# Side-chain replacements in a nanobody modelled against a PqqD family protein

The starting design was a 123-residue nanobody (VHH) modelled against a PqqD family protein from Pseudonocardiaceae.

Target sequence: MRVRLEQPLTAEVDAEGRLMLIVPGTGASFRFEAEHTGMWIALRRHGGRLDEASRALARRWDVELSAVREDLGRWVSHLCAIGLAHLD

Starting nanobody: QVQLQESGGGLVQPGGSLRLSCAASGFTFSDYDMSWVRQAPGEGREWVSDISGSDGSTFYADSVKGRFTIARDNVKNTLYLLMDSLKSDDTAVYYCARDGFFGLDLAGFFEHWGQGTQVTVSS

A model of the two together, with the target as the first chain:
């Protein structure tokens, strides 16, 4: 299963590491937490493939794969619900 | 103590090129993913690119894809950003950053930053 963006996004990070995704055309912005920055980078690095991103995050964060898969899946569902992404 | 020091910034004309360097010390460089992040005047810090410590795989923000190349030298403990075809929109302070870990302490994702190097692209 692969996450695809509906359009290009600008990703910004604040001093605390928190993620903000910005739609360049409208300037609409969406704020997230620092763990979502890690999730964003993992998804982009792995071409949106949820399995590969989840395994990389579990390894890097030293946490259970099932917990990461659940958290990443929940966040991806949210991105889809607000119209930023879809699943292939 | 983790230290990151960027260099290589400067004033360049549109279409020009620069190579940024980031000297790393105080940690086992090859164990960590590394990123470049930039901040234009009055803007937030835009994530630009990253490179894996384990397999060297790379990723780029759409705004720089095809123009910028991230690289690392694990012998010299140095991260690079090769910037070609520079545009005025690339004007920013460029920071290198080491990826953070969340498992023990939920501090920010990028726990360690350099001081930044200024890149100015003006016609």
């Amino acid at each position: 299963m692969r996450v695809r963006l509906e359009q290009p996004l600008t990703a910004e990070v604040d001093a605390e590491g928190r993620l903000m995704l910005i739609v360049p055309g409208t300037g609409a912005s969406f704020r997230f937490e620092a763990e979502h920055t890690g999730m964003w980078i993992a998804l982009r690095r792995h071409g949106g493939r949820l399995d590969e991103a989840s395994r990389a995050l579990a390894r890097r964060w030293d946490v259970e794969l099932s917990a990461v898969r659940e958290d990443l899946g929940r966040w991806v569902s949210h991105l889809c619900a607000i119209g930023l992404a879809h699943l292939d | 103590q983790v230290q990151l020091q960027e260099s290589g910034g400067g004033l360049v004309q549109p279409g020009g090129s620069l190579r940024l360097s980031c000297a790393a010390s105080g940690f086992t460089f090859s164990d960590y993913d590394m990123s470049w992040v930039r901040q234009a005047p009055g803007e937030g810090r835009e994530w630009v690119s990253d490179i894996s410590g384990s397999d060297g795989s790379t990723f780029y923000a759409d705004s720089v894809k095809g123009r910028f190349t991230i690289a690392r030298d694990n012998v010299k403990n140095t991260l690079y950003l090769l910037m070609d075809s520079l545009k005025s929109d690339d004007t920013a302070v460029y920071y290198c950053a080491r990826d953070g870990f969340f498992g023990l302490d939920l501090a920010g994702f990028f726990e360690h930053w350099g001081q930044g190097t200024q890149v100015t692209v003006s016609s």

All structures and outcomes here came from computation, and no affinity was measured. Numbering runs sequentially along each chain, without an antibody scheme.

The binder's framework lay along a target strand, with binder R45 and W47 making backbone hydrogen bonds to target V13 and A11, respectively. Its CDR loops faced the target's helices, where acidic side chains met arginines and phenylalanines covered the surface around target I41. Each variant was built on and compared with the working design, the best so far.

## S57D

Binder S57, in CDR2, grazed target R45. Its replacement by aspartate was predicted to be neutral. D57 found no stable partner, and binder F110 lost its packing against target I41. Mere proximity to an arginine was apparently insufficient for a salt bridge.

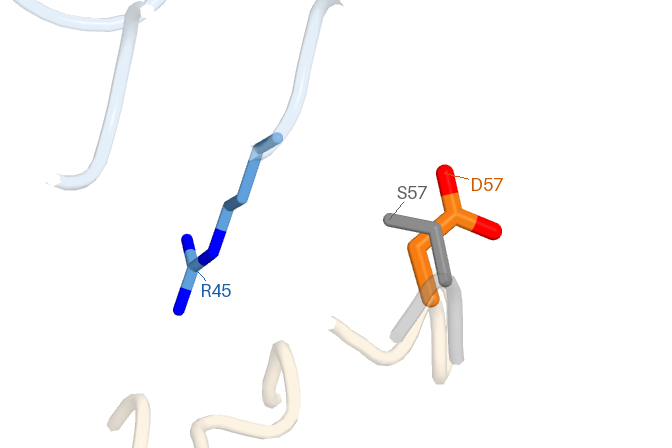
S57D near target R45, with the old side chain gray, the new one orange and the target residue blue. These views use one predicted model apiece and draw its polar contacts as dashes; the description keeps to bonds found in a majority of the models.

## D50K + S57R

In CDR2, binder D50 formed a salt bridge with target R45, which S57 only brushed. Making both basic was predicted to be strongly deleterious. No reliable pose emerged. Trading a salt bridge for positive charges beside an arginine probably caused repulsion, although neither replacement was tested alone.

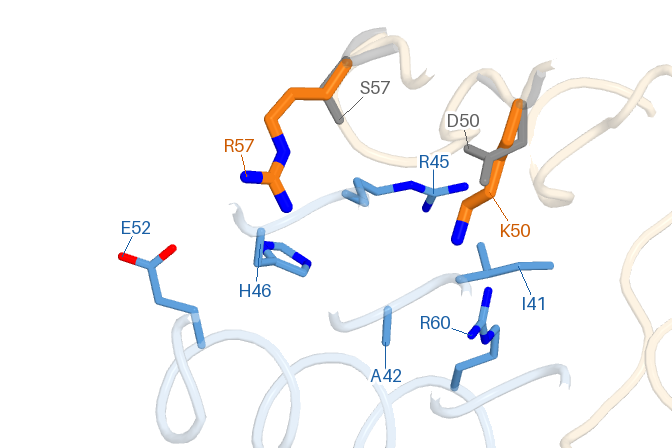
D50K + S57R laid onto the working design's pose, near target I41, R45 and R60.

## F102L

Binder F102, in CDR3, made marginal contact with target W61. Leucine here was predicted to be neutral. It touched W61 just as lightly, while binder F110 stopped packing against target I41. The ring at 102 seemed to contribute little.

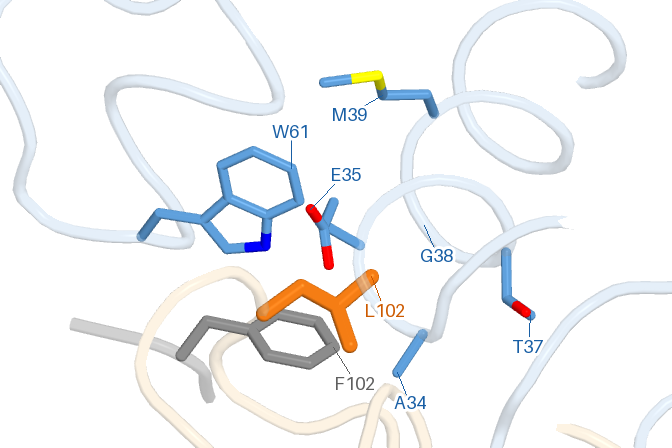
F102L with target A34, E35 and W61.

## D99F + F109I

Within CDR3, binder D99 skimmed target R45, and F109 rested on target T37, G38 and I41. The prediction for the pair was neutral. F99 packed against I41, I109 met target G17 and T37, and binder F110 lost I41. The new ring may have compensated for packing surrendered elsewhere.

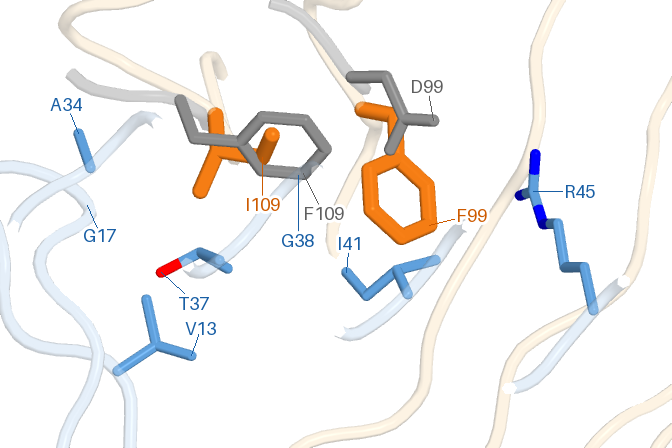
D99F + F109I among target G17, T37, I41 and R45.

## F110M

The ring of binder F110, in CDR3, lay against target V13 and I41. Methionine was predicted to be deleterious, and the binder could not be placed with confidence. A flexible chain may have filled this hydrophobic space between strand and helix less well than a rigid ring.

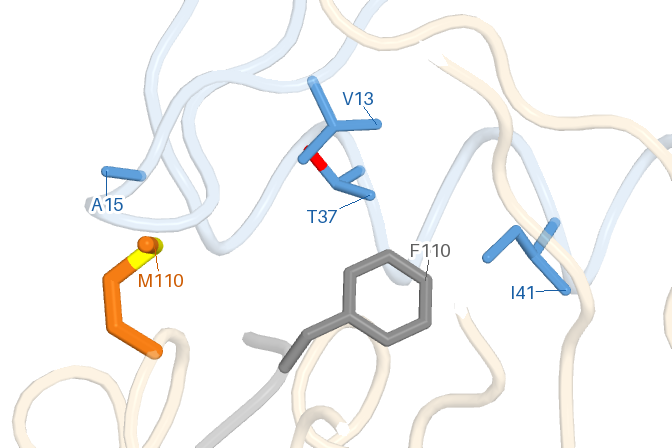
F110M laid onto the working design's pose, beside target V13 and I41.

## I51W + F102V

Binder I51 in CDR2 and F102 in CDR3 had only glancing contacts, with target R45 and W61, respectively. Together the replacements were predicted to be neutral. W51 still only grazed R45, V102 had no persistent contact, and binder D33 lost its packing against that arginine. Both positions appeared peripheral.

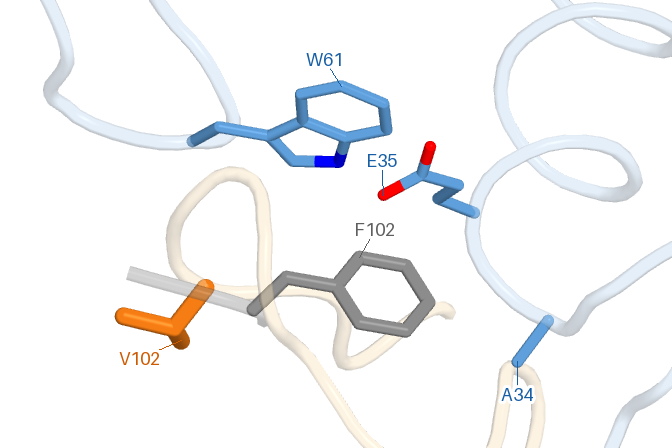
F102V with target A34, E35 and W61.

## D33L + D99Y

Binder D33, in CDR1, formed salt bridges with target R45 and R60, while D99 lay at the edge of that R45. Removing both acids was predicted to be strongly deleterious and left the pose uncertain. Because other variants tolerated losing D99, the missing D33 bridges were the likelier cause, though tyrosine's bulk could have contributed.

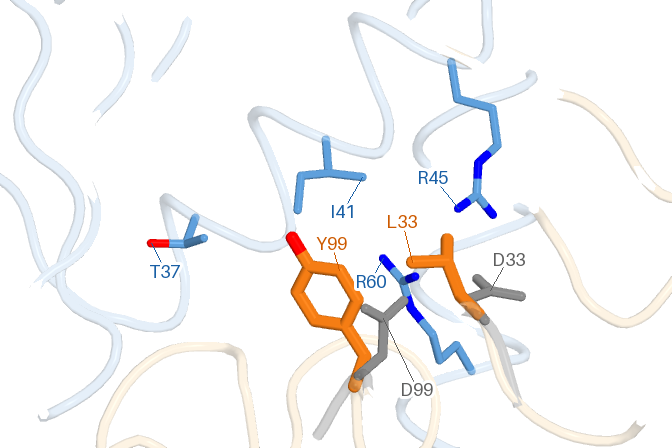
D33L + D99Y laid onto the working design's pose, near target I41, R45 and R60.

## D99L + F109T

This variant replaced binder D99, lightly touching target R45, and F109, covering target T37, G38 and I41. It was predicted to be neutral. L99 brushed I41, T109 kept only T37, and binder W47 gained packing against target W40. A ring at 109 thus seemed dispensable, at least alongside a hydrophobic residue at 99.

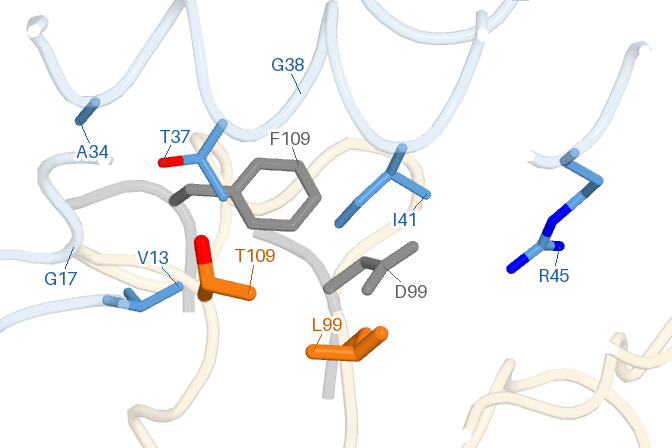
D99L + F109T among target T37, G38, I41 and R45.

## F102M

Methionine replaced binder F102, which scarcely reached target W61. A neutral effect was predicted. M102 packed against target R60 and W61, but binder F110 lost target I41, so gain and loss may have cancelled.

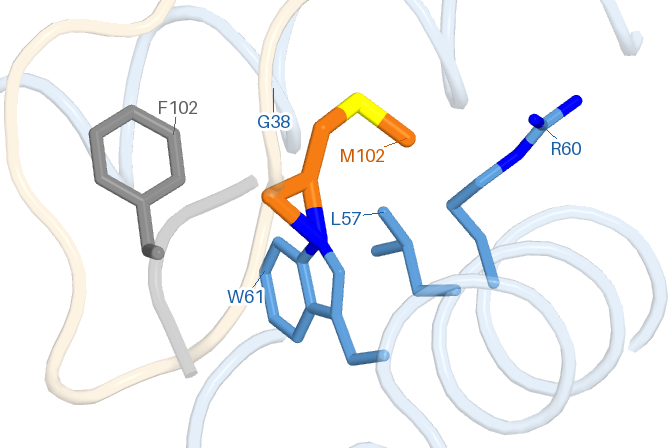
F102M near target R60 and W61, with the earlier binder laid onto the new pose.

## G103L

Binder G103, in CDR3, sat at the fringe of target W61. Adding a leucine side chain was predicted to be neutral. L103 packed against target W61 and V63, binder G108 gained a backbone hydrogen bond with target E16, and binder F109 reached target A34. These added contacts did not explain the lack of benefit.

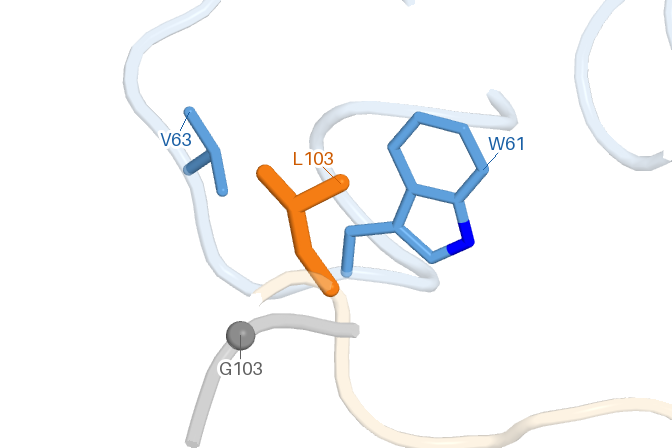
G103L beside target W61 and V63.

## D50L + F59M

Binder D50 paired with target R45, and F59, also in CDR2, leaned on target R44 and R45. The double replacement was predicted to be deleterious. It yielded no dependable pose. Loss of the salt bridge was a plausible cause, but could not be separated from the methionine's effect.

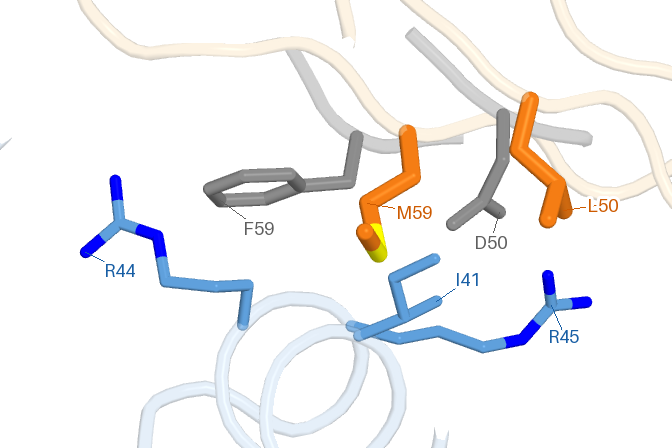
D50L + F59M with target I41, R44 and R45.

## F109M

Binder F109, which spanned target T37, G38 and I41, was replaced alone. For methionine the prediction was deleterious, with no convincing placement. Isoleucine and threonine had been tolerated here, but only in the company of a hydrophobic residue at 99, which may have supplied compensation that this variant lacked.

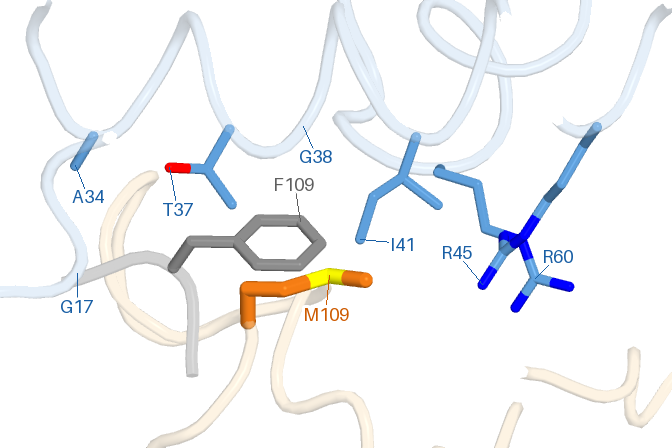
F109M with target G17, T37, G38 and I41.

## S52F

Binder S52, in CDR2, made slight contact with target R45. Phenylalanine in its place was predicted to be deleterious. The pose was unresolved, but a large ring could have crowded the arginine and its acidic partners.

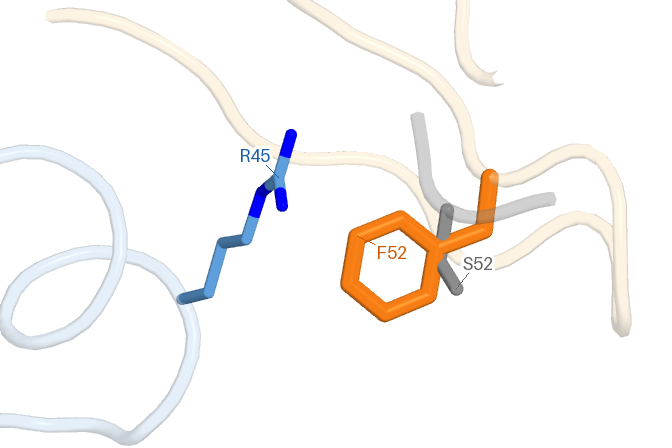
S52F beside target R45.

## G108N

In CDR3, binder G108 brushed target E16 and A34. Asparagine was predicted to be neutral. It lightly touched target A15 and E16, and binder W47 gained packing against target W40. The site appeared to have room for a small polar side chain.

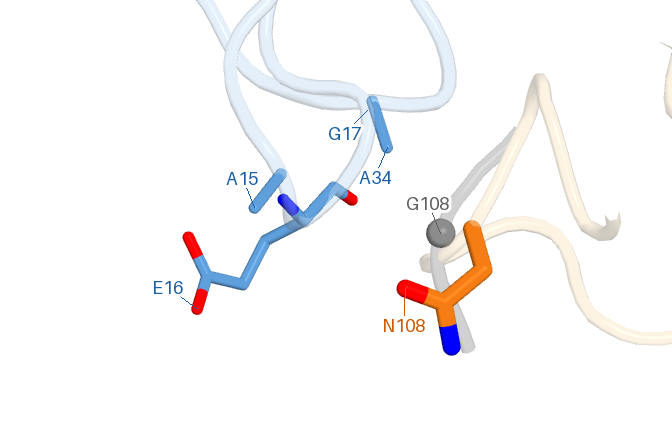
G108N near target A15, E16 and A34.

## D50L + F102H

Binder D50 held its salt bridge to target R45, whereas F102 hardly met target W61. Replacing both was predicted to be deleterious, and no trustworthy pose resulted. Since position 102 had accepted several other side chains, the lost charge at 50 was the more probable cause.

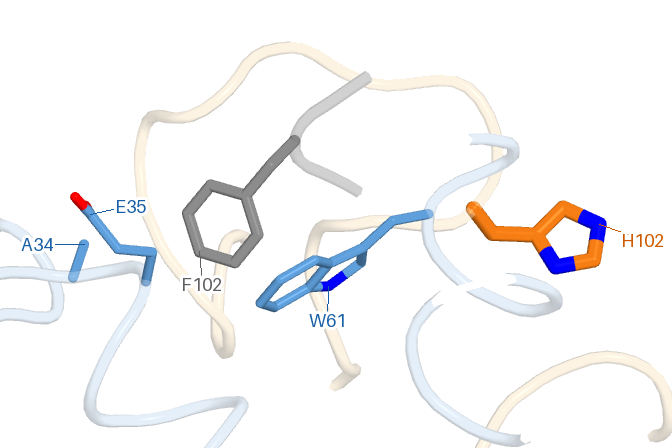
F102H laid onto the working design's pose, near target A34, E35 and W61.

## F59L + G108D

The working design was still the starting sequence, with binder F59 against target R44 and R45 and binder G108 grazing target E16 and A34. This pair was predicted to be beneficial, and both replacements were carried forward.

L59 kept both arginine contacts and added target I41, while D108 packed against E16. Binder S57 gained a hydrogen bond to target R45, although binder D33 and F110 lost packing against target R45 and I41, respectively. The smaller leucine may have fitted the helix better, and an acid beside E16 offered no obvious electrostatic advantage, but neither replacement was isolated.

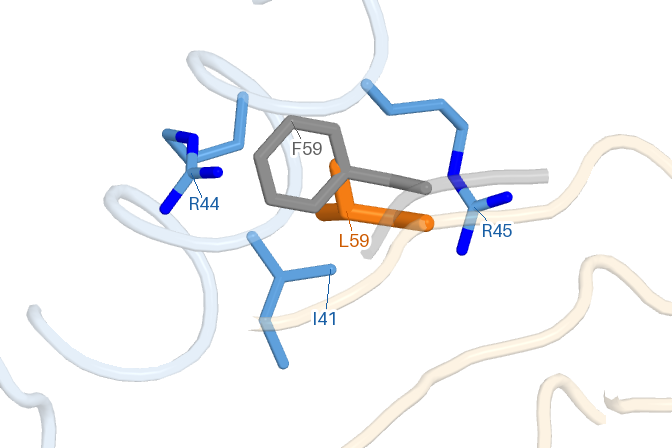
F59L with target I41, R44 and R45.

## Y32E + L59W

In the new working design, binder Y32 in CDR1 had no stable target contact, and L59 touched target I41, R44 and R45. The variant was predicted to be deleterious.

The pose shifted, leaving W59 against R44 alone. Binder D33 and W47 gained packing against target R45 and R44, respectively, and binder D99 formed a salt bridge with target R45. However, the binder lost its R45 packing against target V13, its S57 hydrogen bond and its D62 salt bridge to target R44. Tryptophan's bulk probably displaced the binder, though Y32E may have contributed.

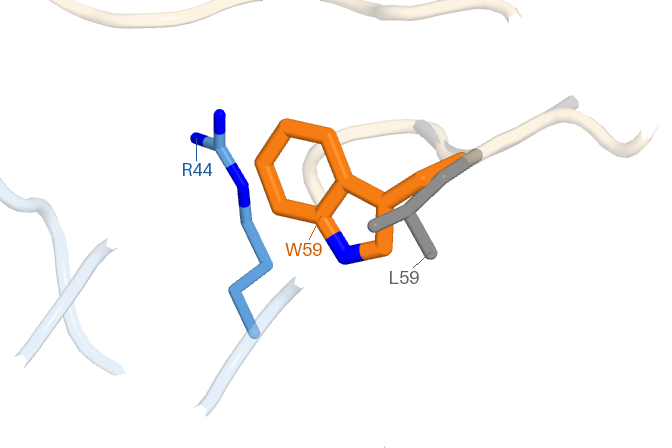
L59W beside target R44, with the earlier binder laid onto the new pose.

## D50K + F101N

Binder D50 now packed against target I41 as well as pairing with target R45, and F101 in CDR3 rested on target R60. A strongly deleterious effect was predicted. The model settled on no reliable arrangement. Charge reversal at 50 was again a likely cause, perhaps compounded by losing the ring at 101.

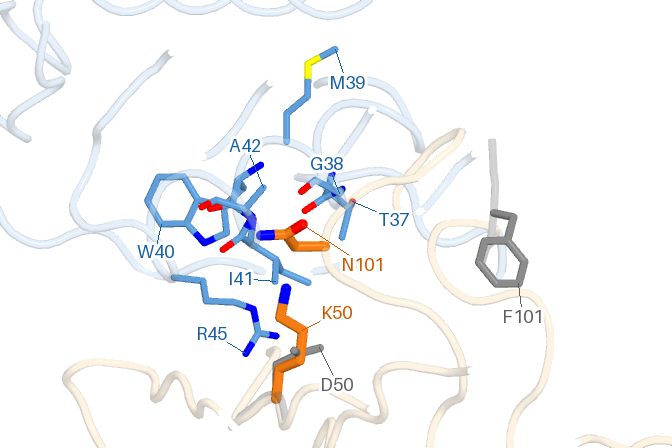
D50K + F101N laid onto the working design's pose, near target W40, I41 and R45.

## L59G

Glycine removed the side chain of binder L59, which had contacted target I41, R44 and R45. This was predicted to be strongly beneficial, and the variant became the working design.

G59 only grazed the two arginines, but binder W47 gained packing against target W40 and R44. Binder S57 exchanged its hydrogen bond to target R45 for packing, and binder R45 lost packing against target V13. Clearing position 59 probably let W47 settle against the helix, consistent with the better result for the leucine variant and the worse one for tryptophan.

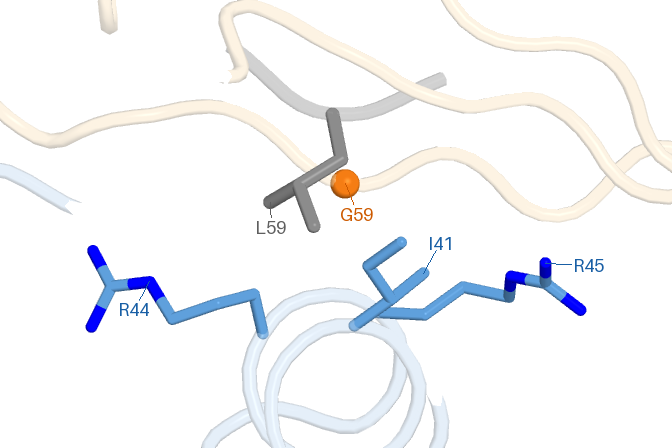
L59G with target I41, R44 and R45.

## The final design: F59G + G108D

The best design carried F59G + G108D and was predicted to be a large improvement on the start, with a confidently modelled interface.

Final nanobody: QVQLQESGGGLVQPGGSLRLSCAASGFTFSDYDMSWVRQAPGEGREWVSDISGSDGSTGYADSVKGRFTIARDNVKNTLYLLMDSLKSDDTAVYYCARDGFFGLDLADFFEHWGQGTQVTVSS

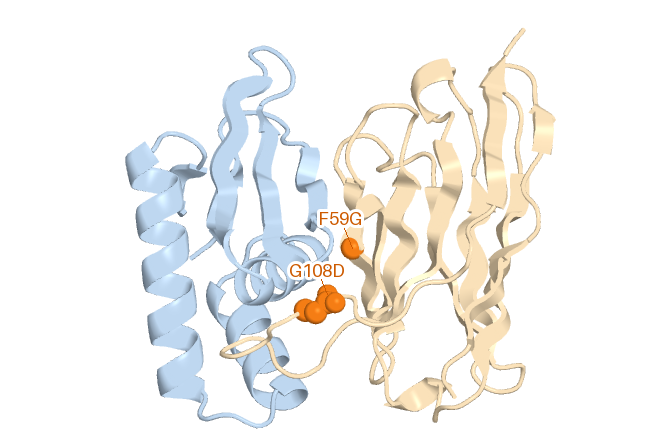
The final complex, with the target pale blue, the binder pale orange and the replacements F59G + G108D as orange spheres.

The predictions favored a binder that met the target's arginines with acids: D33 against target R45 and R60, D50 against target R45, and D62 against target R44. Binder R45 and W47 anchored the framework to the target strand through backbone hydrogen bonds. Hydrophobic binder residues supplied much of the packing, with W47 on target W40, I41 and R44, F109 around target T37 and I41, F110 on target V13, F101 on target R60, and L104 on target W61 and V63.

The clearest preference was for glycine at binder position 59. Aspartate at 108 was compatible, although its own contribution was unknown, and position 102 was permissive. Extra packing at 102 or 103 brought no predicted gain. The predictions argued against bulk at 52 or 59, lone methionine replacements at 109 or 110, and loss of the acids at 33 or 50, especially for lysine at 50, although those acids were only ever replaced alongside another residue.